The target was the glutamine amidotransferase domain of GMP synthase from Nitrososphaerota.

Target sequence: MLLLLDNGSIFTRQIADLLHAAGAIFRRVSPAELGPDDAARFDSYILSGRRRNDAAVNAFNSRIIRHALSRGKPLLGICYGAEIMALTLGGTIRRTGARRGYGSVRVHGDNPLCGGEVTVFESHSFEIARLAGPVVGLASSSACEHEMIHARGSKMYGTQFHPEMSDDGRGMIRRFLSV

Starting nanobody: QVQLVESGGGPVEAGGSLRLSCAASGRIDESYGFAWFRQAPGKEREFLSVLYWDFGIASIADSVKGRFTMSRDPAKITVYLQMNGLKPEDTAVYYCAAGDTSDWSDAYDPSDYADWGQGTQVTVSS

Co-folded model of the target and the binder:
Amino acid sequence: MLLLLDNGSIFTRQIADLLHAAGAIFRRVSPAELGPDDAARFDSYILSGRRRNDAAVNAFNSRIIRHALSRGKPLLGICYGAEIMALTLGGTIRRTGARRGYGSVRVHGDNPLCGGEVTVFESHSFEIARLAGPVVGLASSSACEHEMIHARGSKMYGTQFHPEMSDDGRGMIRRFLSV
Amino acid sequence: QVQLVESGGGPVEAGGSLRLSCAASGRIDESYGFAWFRQAPGKEREFLSVLYWDFGIASIADSVKGRFTMSRDPAKITVYLQMNGLKPEDTAVYYCAAGDTSDWSDAYDPSDYADWGQGTQVTVSS
């Protein structure tokens, strides 16, 4: 069973609709609706973007990331979820000007989700800056060096962009379901 | 501008633990970050960890991952460095640093931090 962790993104419904259309067996729940250990019962994870910063939500997402890594479980972090993944694994983030709109991303690392040049939707005011530990970059754009990240030896991926909001991106989510 | 005061350093035996504190005074806004660095004799300042104040989440350098953790107490405007399994090579002056993350290019770089404490000595004996 997949956990769609709803961190409050205005785009989480689009993720849920895609999962329903793909026939995925999943639950969409917020961090407030789960006990500290309930998330560990799931087989895979999608971490949504967020609307409001909340330190308890951040700690909860960080715990899920560590659990997924230690147990070899698939995880996809979207926007905020990718930023927390980078931070949790030793990387850094930096604040940027708000970025919103469609753009082109070049995929330069082999991966099961995508390749070549893809069109994606961006909506963020932070970006992943430094990668550390097992984390490598898979894709970049003219504005953002780390549009997509992966922890080597794991089934964990992060995207700075919102894949749920473009055709190419929705394909990435569908492929993630088979990781 | 933020003023930083470190405490909790001192002598400790190898394998032991210490918790360093860094009390901040002044205005902390949502984009502030706090870091721990250390400097051993004759060496450059080494990045250990950064905590993004608004996020409440820390990132830890690989060299100390698994032994060191960073945390905060927002009521006291204080960040902590918990150090376990201490080794003689951890002997250094430990510094707390802070800055506005919107000005940063690399949180590992000491030059990105505008505010520094005076440091606290940690000495690990064999």
């Amino acid at each position: 069973m997949l956990l769609l962790l709803d961190n409050g993104s205005i785009f989480t419904r689009q993720i849920a609709d895609l999962l329903h259309a793909a026939g995925a067996i999943f639950r969409r729940v917020s961090p407030a609706e789960l006990g500290p250990d309930d998330a560990a019962r799931f087989d895979s994870y999608i971490l949504s973007g967020r609307r409001r910063n909340d330190a308890a939500v951040n700690a909860f997402n960080s715990r899920i990331i560590r659990h997924a890594l230690s147990r070899g479980k698939p995880l996809l972090g979207i926007c905020y979820g990718a930023e927390i993944m980078a931070l949790t694994l030793g990387g850094t983030i930096r604040r940027t000007g708000a970025r919103r709109g469609y753009g082109s991303v070049r995929v330069h690392g082999d991966n099961p989700l995508c390749g070549g040049e893809v069109t994606v939707f961006e909506s963020h005011s932070f970006e992943i800056a430094r990668l550390a530990g097992p984390v490598v970059g898979l894709a970049s754009s003219s504005a953002c060096e780390h549009e997509m990240i992966h922890a080597r030896g794991s089934k964990m991926y992060g995207t700075q962009f919102h894949p749920e909001m473009s055709d190419d991106g929705r394909g990435m989510i569908r492929r993630f379901l088979s990781v | 501008q933020v003023q930083l005061v470190e405490s909790g350093g001192g002598p400790v035996e190898a394998g032991g633990s210490l918790r360093l504190s860094c009390a901040a005074s002044g205005r902390i806004d949502e984009s502030y970050g706090f870091a721990w660095f250390r400097q051993a004799p004759g060496k450059e300042r080494e990045f250990l960890s950064v905590l993004y104040w608004d996020f409440g989440i820390a990132s830890i350098a690989d060299s100390v991952k698994g032994r060191f953790t960073m945390s905060r107490d927002p009521a006291k405007i204080t960040v902590y460095l918990q150090m376990n399994g201490l080794k003689p090579e951890d002997t250094a002056v430990y510094y707390c640093a802070a800055g506005d993350t919107s000005d940063w290019s690399d949180a590992y770089d000491p030059s990105d931090y505008a505010d520094w404490g005076q440091g606290t000595q940690v000495t690990v004996s064999s």

Structures and binding effects alike came from a computer model's assessment of the interface, and none was measured.

The first mutant carried D109K in the binder's CDR3 (numbered sequentially along the chain), where the aspartate had no lasting contact with the target. It scored above the starting design and became the best design so far. The lysine found no steady partner either, so the contacts did not explain the gain, though the charge reversal may have acted at longer range.

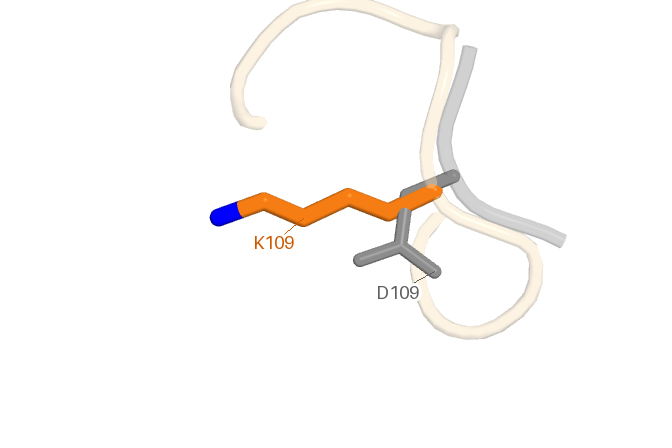
D109K, with the old side chain in gray and the new one in orange; target residues are blue in close-ups, but none is near enough to appear here. In every panel, a dashed line is a polar contact in that particular model; the text follows the consensus of the predictions, so the two can differ.

F55I altered a CDR2 phenylalanine that lay against the target's I84, I93 and F126 and hydrogen-bonded through its backbone to N58. The swap was predicted to diminish binding sharply and was dropped. The mutant could not be placed on the target with confidence. Isoleucine is hydrophobic too, but its shorter, branched side chain probably could not fill the space the ring had occupied.

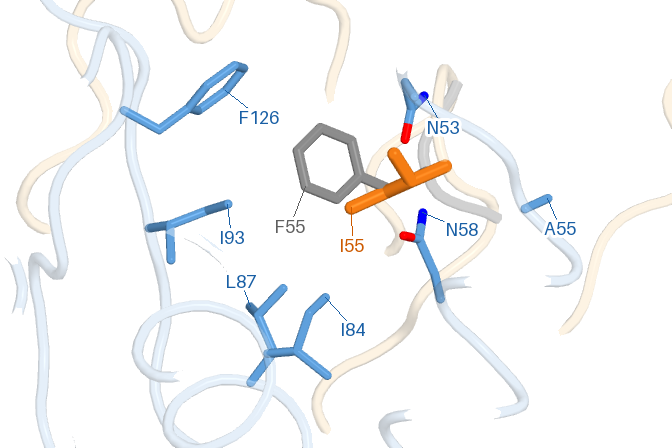
F55I laid onto the earlier design's pose, with target residues including N58, I84, I93 and F126.

Also in CDR2, Y52N replaced a tyrosine that rested on the target's L87 and I93 and hydrogen-bonded to the I93 backbone. This mutant scored far below the best design so far. Asparagine still touched I93 but lost L87 and the hydrogen bond, presumably for lack of reach. New contacts elsewhere, including a salt bridge from binder D54 to target R50, did not compensate.

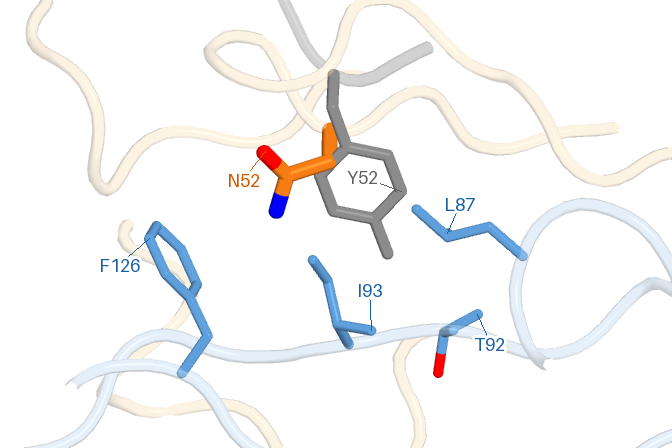
Y52N beside target residues L87, T92, I93 and F126.

F55Y added a hydroxyl to the binder ring seated among the target's I84, I93 and F126. It underperformed in silico and was set aside. Yet the tyrosine kept the old contacts, added target R50, Y80 and L87, and hydrogen-bonded to E83. One possible explanation is that burying a polar group in this largely hydrophobic pocket cost more than the new bond returned.

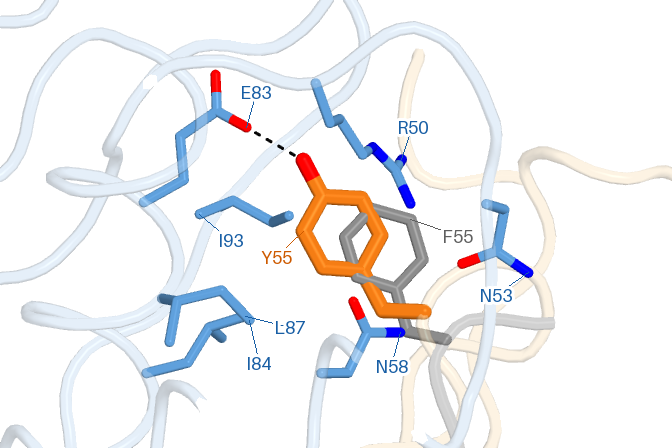
F55Y among target residues including R50, N58, E83, I84 and L87.

In CDR3, Y108A removed a ring that leaned on the target's T92 and R130. The swap was predicted to be harmful, so the tyrosine stayed. Alanine kept contact with R130 only, and the salt bridge from binder D106 to that arginine disappeared. The ring may have both covered this surface and held the arginine in position for its acidic partner.

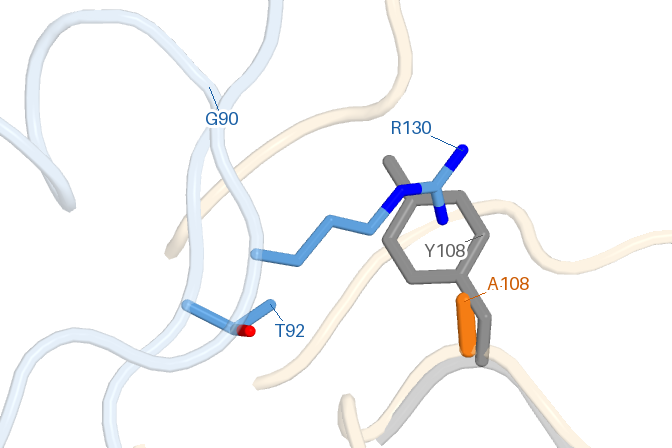
Y108A with target residues G90, T92 and R130.

S105W put a bulky indole in place of a CDR3 serine whose backbone hydrogen-bonded to the target's R94. The mutant scored below the best design so far and was not kept. Tryptophan only grazed target I93 and R94, and the backbone bond was gone, suggesting that the loop had shifted to accommodate a side chain with no pocket to enter.

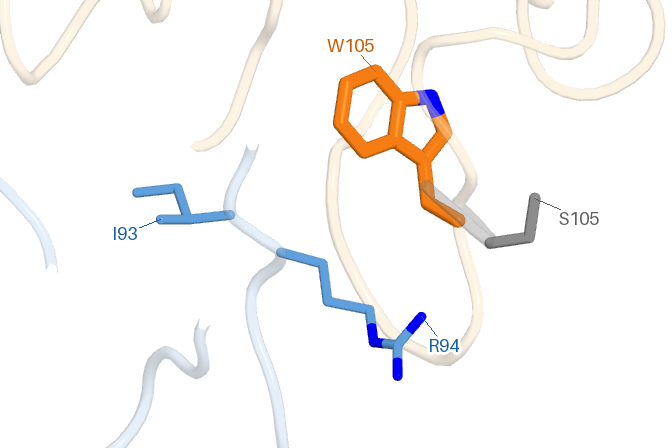
S105W next to target residues I93 and R94.

S105D gave the same serine position, with its backbone bond to target R94, a negative charge. This swap was predicted to be harmless but brought no clear gain, and serine was retained. Aspartate preserved the bond and added a salt bridge to R94. Such ion pairs compete with water, which may be why this one made so little difference.

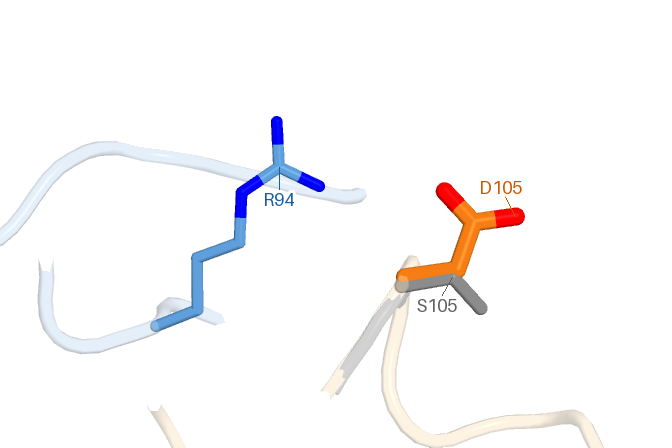
S105D and target residue R94.

With Y108Q, a flexible amide replaced the binder ring that covered target T92 and R130. Binding was predicted to diminish greatly. Glutamine lay along R130 and hydrogen-bonded to it but lost T92, while binder F55 picked up target Y80. A polar bond seemed a poor substitute for the broad ring, although the contacts did not show why glutamine fared worse than alanine.

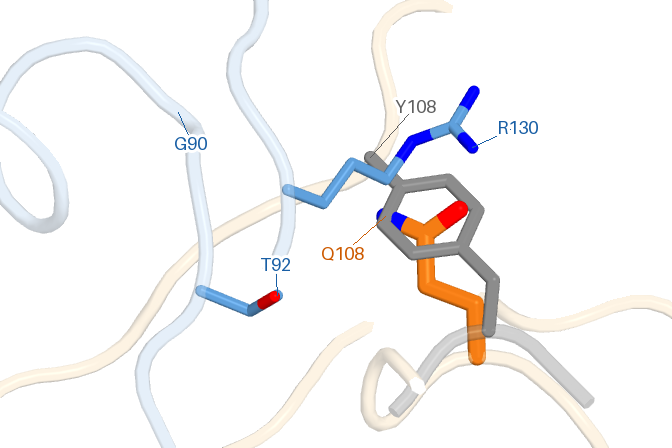
Y108Q near target residues G90, T92 and R130.

Y52V placed a small hydrophobic residue where the binder's tyrosine met target L87 and I93 and bonded to the I93 backbone. It underperformed badly in silico and was discarded. No reliable binding geometry emerged. Valine has neither the ring's reach nor a hydroxyl, so it probably could do neither of the tyrosine's jobs.

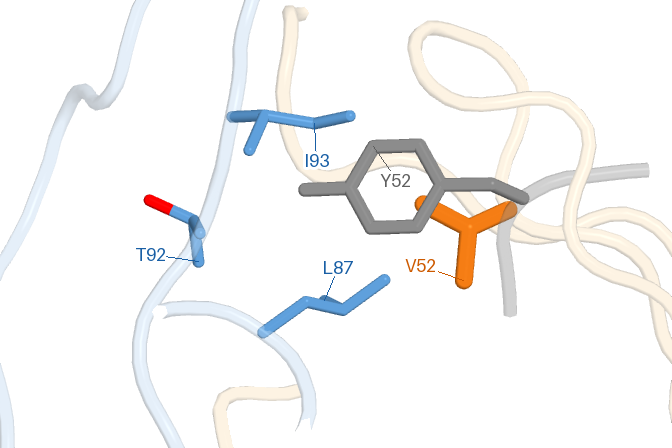
Y52V with target residues L87, T92 and I93.

I57L moved the branch point of a CDR2 side chain that touched the target's L87. The swap was predicted to boost binding and joined D109K in the best design so far. Leucine traded L87 for target N58, S62 and I84. Since the two side chains are alike in size and hydrophobicity, the gain likely came from a shape better matched to these helical residues.

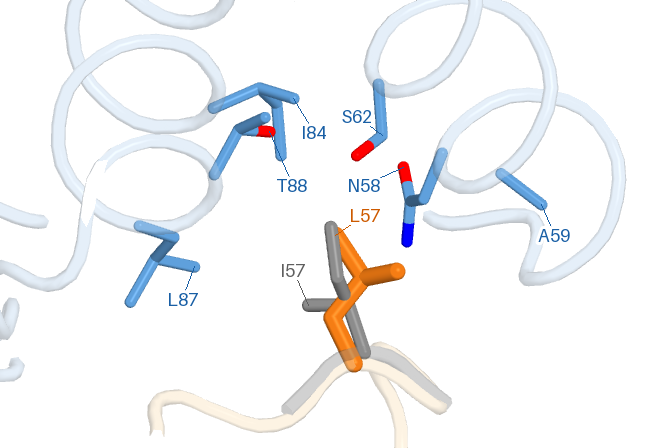
I57L among target residues including N58, S62, I84 and L87.

S59N enlarged a CDR2 serine that hydrogen-bonded to the target backbone at L87 and G91. The result scored far below the best design so far, and serine remained. Asparagine kept the bond to G91 and pressed against G90 but lost the bond to L87. So close to the target's main chain, a short hydroxyl apparently fitted where a longer amide did not.

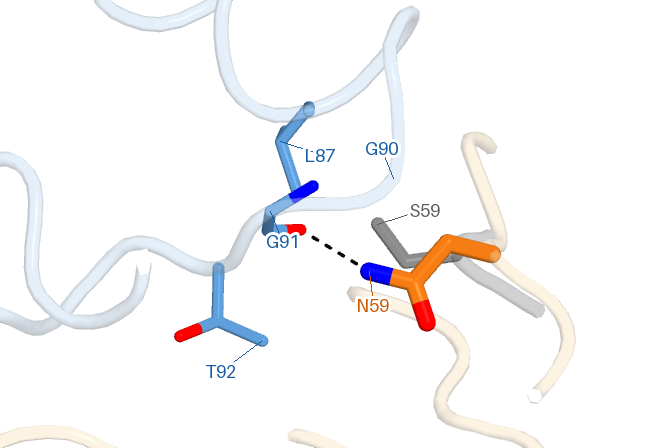
S59N beside target residues L87, G90, G91 and T92.

Y52L offered a longer aliphatic side chain than valine in place of the tyrosine that engaged target L87 and I93. It was predicted to be very harmful, and the model could not settle on a trustworthy complex. Together with asparagine and valine, this suggested that the site needed the ring, its hydrogen-bonding hydroxyl, or both.

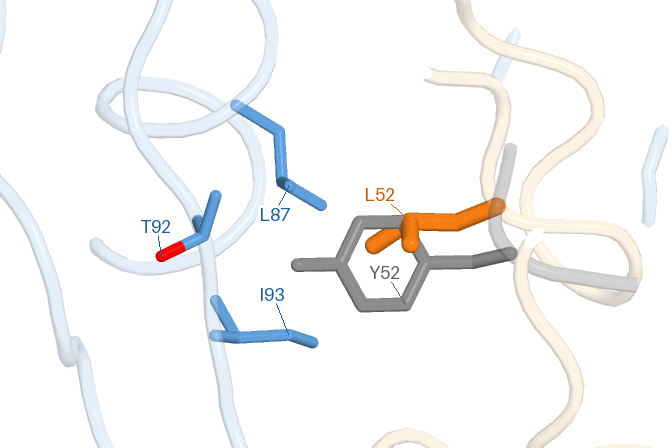
Y52L facing target residues L87, T92 and I93.

W104Y exchanged one aromatic residue for another in CDR3, where the tryptophan only brushed the target's I93 and R94. The mutant heavily underperformed in silico and was dropped. Its placement on the target was uncertain, and such light contacts could not account for the loss. The tryptophan may instead have supported the shape of the loop that presented its neighbors to the target.

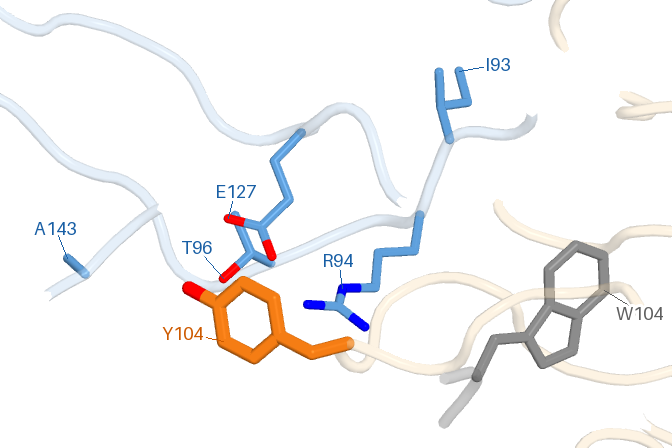
W104Y laid onto the earlier design's pose, with target residues I93, R94, T96, E127 and A143.

S105Y brought a phenol ring to the serine position whose backbone bonded to target R94. This swap was predicted to diminish binding substantially and was not carried forward. That bond survived, but binder T101 lost its bond to the target R95 backbone, and binder D106 lost its backbone bond to T92 and its packing against R130. Binder F55 and Y108 gained contacts with target L87 and G90, respectively. As with tryptophan, bulk here probably disturbed the fit of CDR3 along the target strand.

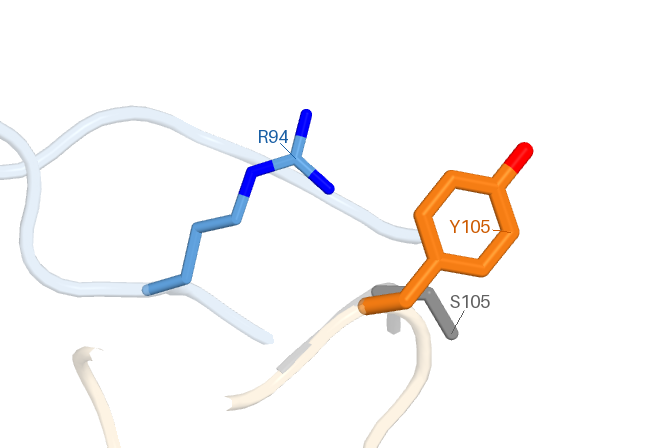
S105Y alongside target residue R94.

F55W enlarged the CDR2 ring that by then sat against the target's R50, I84, I93 and F126, with a backbone bond to N58. It outperformed the best design so far in silico and was adopted. Tryptophan kept all those contacts and reached target Y80 and L87, although binder L57 no longer touched I84. Tyrosine had reached the same residues without benefit, so the indole likely succeeded by filling the pocket with mostly nonpolar surface and no hydroxyl to bury.

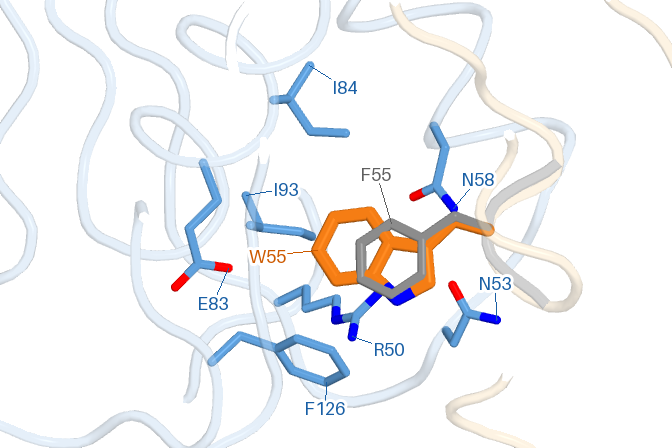
F55W among target residues including R50, N58, I84, I93 and F126.

E30S removed a charge from CDR1. The glutamate had formed a salt bridge with target R95 in the starting design but no longer had a consistent partner. The mutant scored about level with the best design so far, and glutamate stayed. Serine made only glancing contact with R95, while binder S59 exchanged packing against target G90 for a bond to its backbone. The charge appeared to contribute little at this stage.

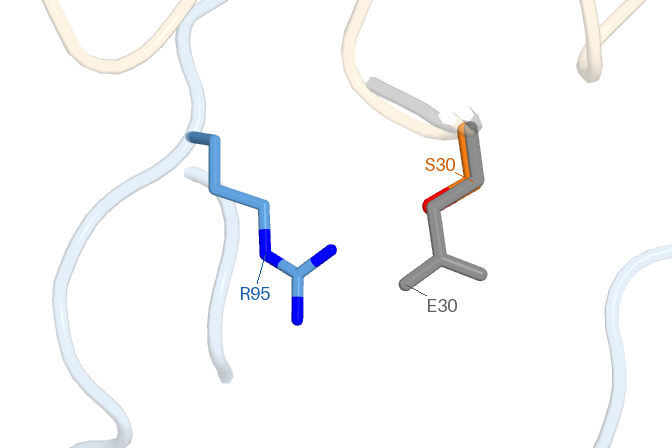
E30S near target residue R95.

The best design overall was D109K+I57L+F55W, which scored far above the starting nanobody and had a confidently predicted interface.

Final sequence: QVQLVESGGGPVEAGGSLRLSCAASGRIDESYGFAWFRQAPGKEREFLSVLYWDWGLASIADSVKGRFTMSRDPAKITVYLQMNGLKPEDTAVYYCAAGDTSDWSDAYKPSDYADWGQGTQVTVSS

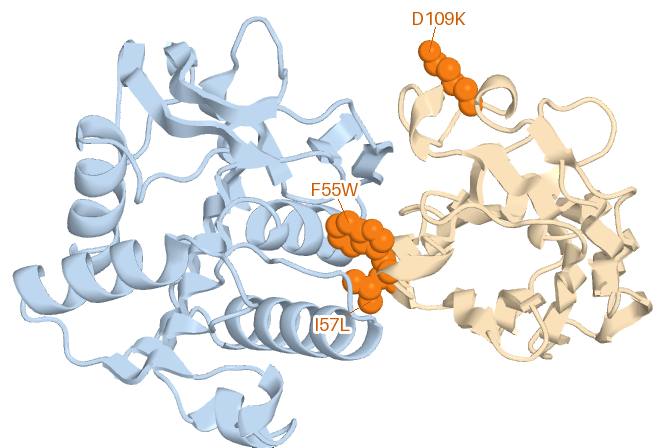
The whole final complex, with the target in pale blue, the binder in pale orange and the side chains of D109K+I57L+F55W as orange spheres.

The predictions favored a binder that anchored CDR2 in the target's hydrophobic patch around I84, L87, I93 and F126. Binder position 55 needed a large, mostly nonpolar aromatic side chain, with tryptophan ahead of phenylalanine, tyrosine behind it and isoleucine far behind. Position 52 called for tyrosine, which combined packing with a bond to the target's I93 backbone, though no mutant separated those roles. Leucine was preferred to isoleucine at binder position 57, and the small serine to asparagine at 59, next to the target backbone around G91.

The predictions also favored a CDR3 lying along the target strand from T92 to R95, held by hydrogen bonds involving main-chain atoms. The binder's Y108 ring and D106 carboxylate engaged target R130, and binder W104 mattered despite its slight contact. Position 105 tolerated serine or aspartate but neither aromatic residue tried. Away from steady contact, lysine was preferred to aspartate at binder position 109, while position 30 accepted glutamate or serine. The changes to avoid were shrinking the aromatic residues at binder positions 52, 55, 104 and 108, adding a hydroxyl to the ring at 55, and crowding 59 or 105. An extra hydrogen bond or salt bridge was not by itself a sign of stronger predicted binding.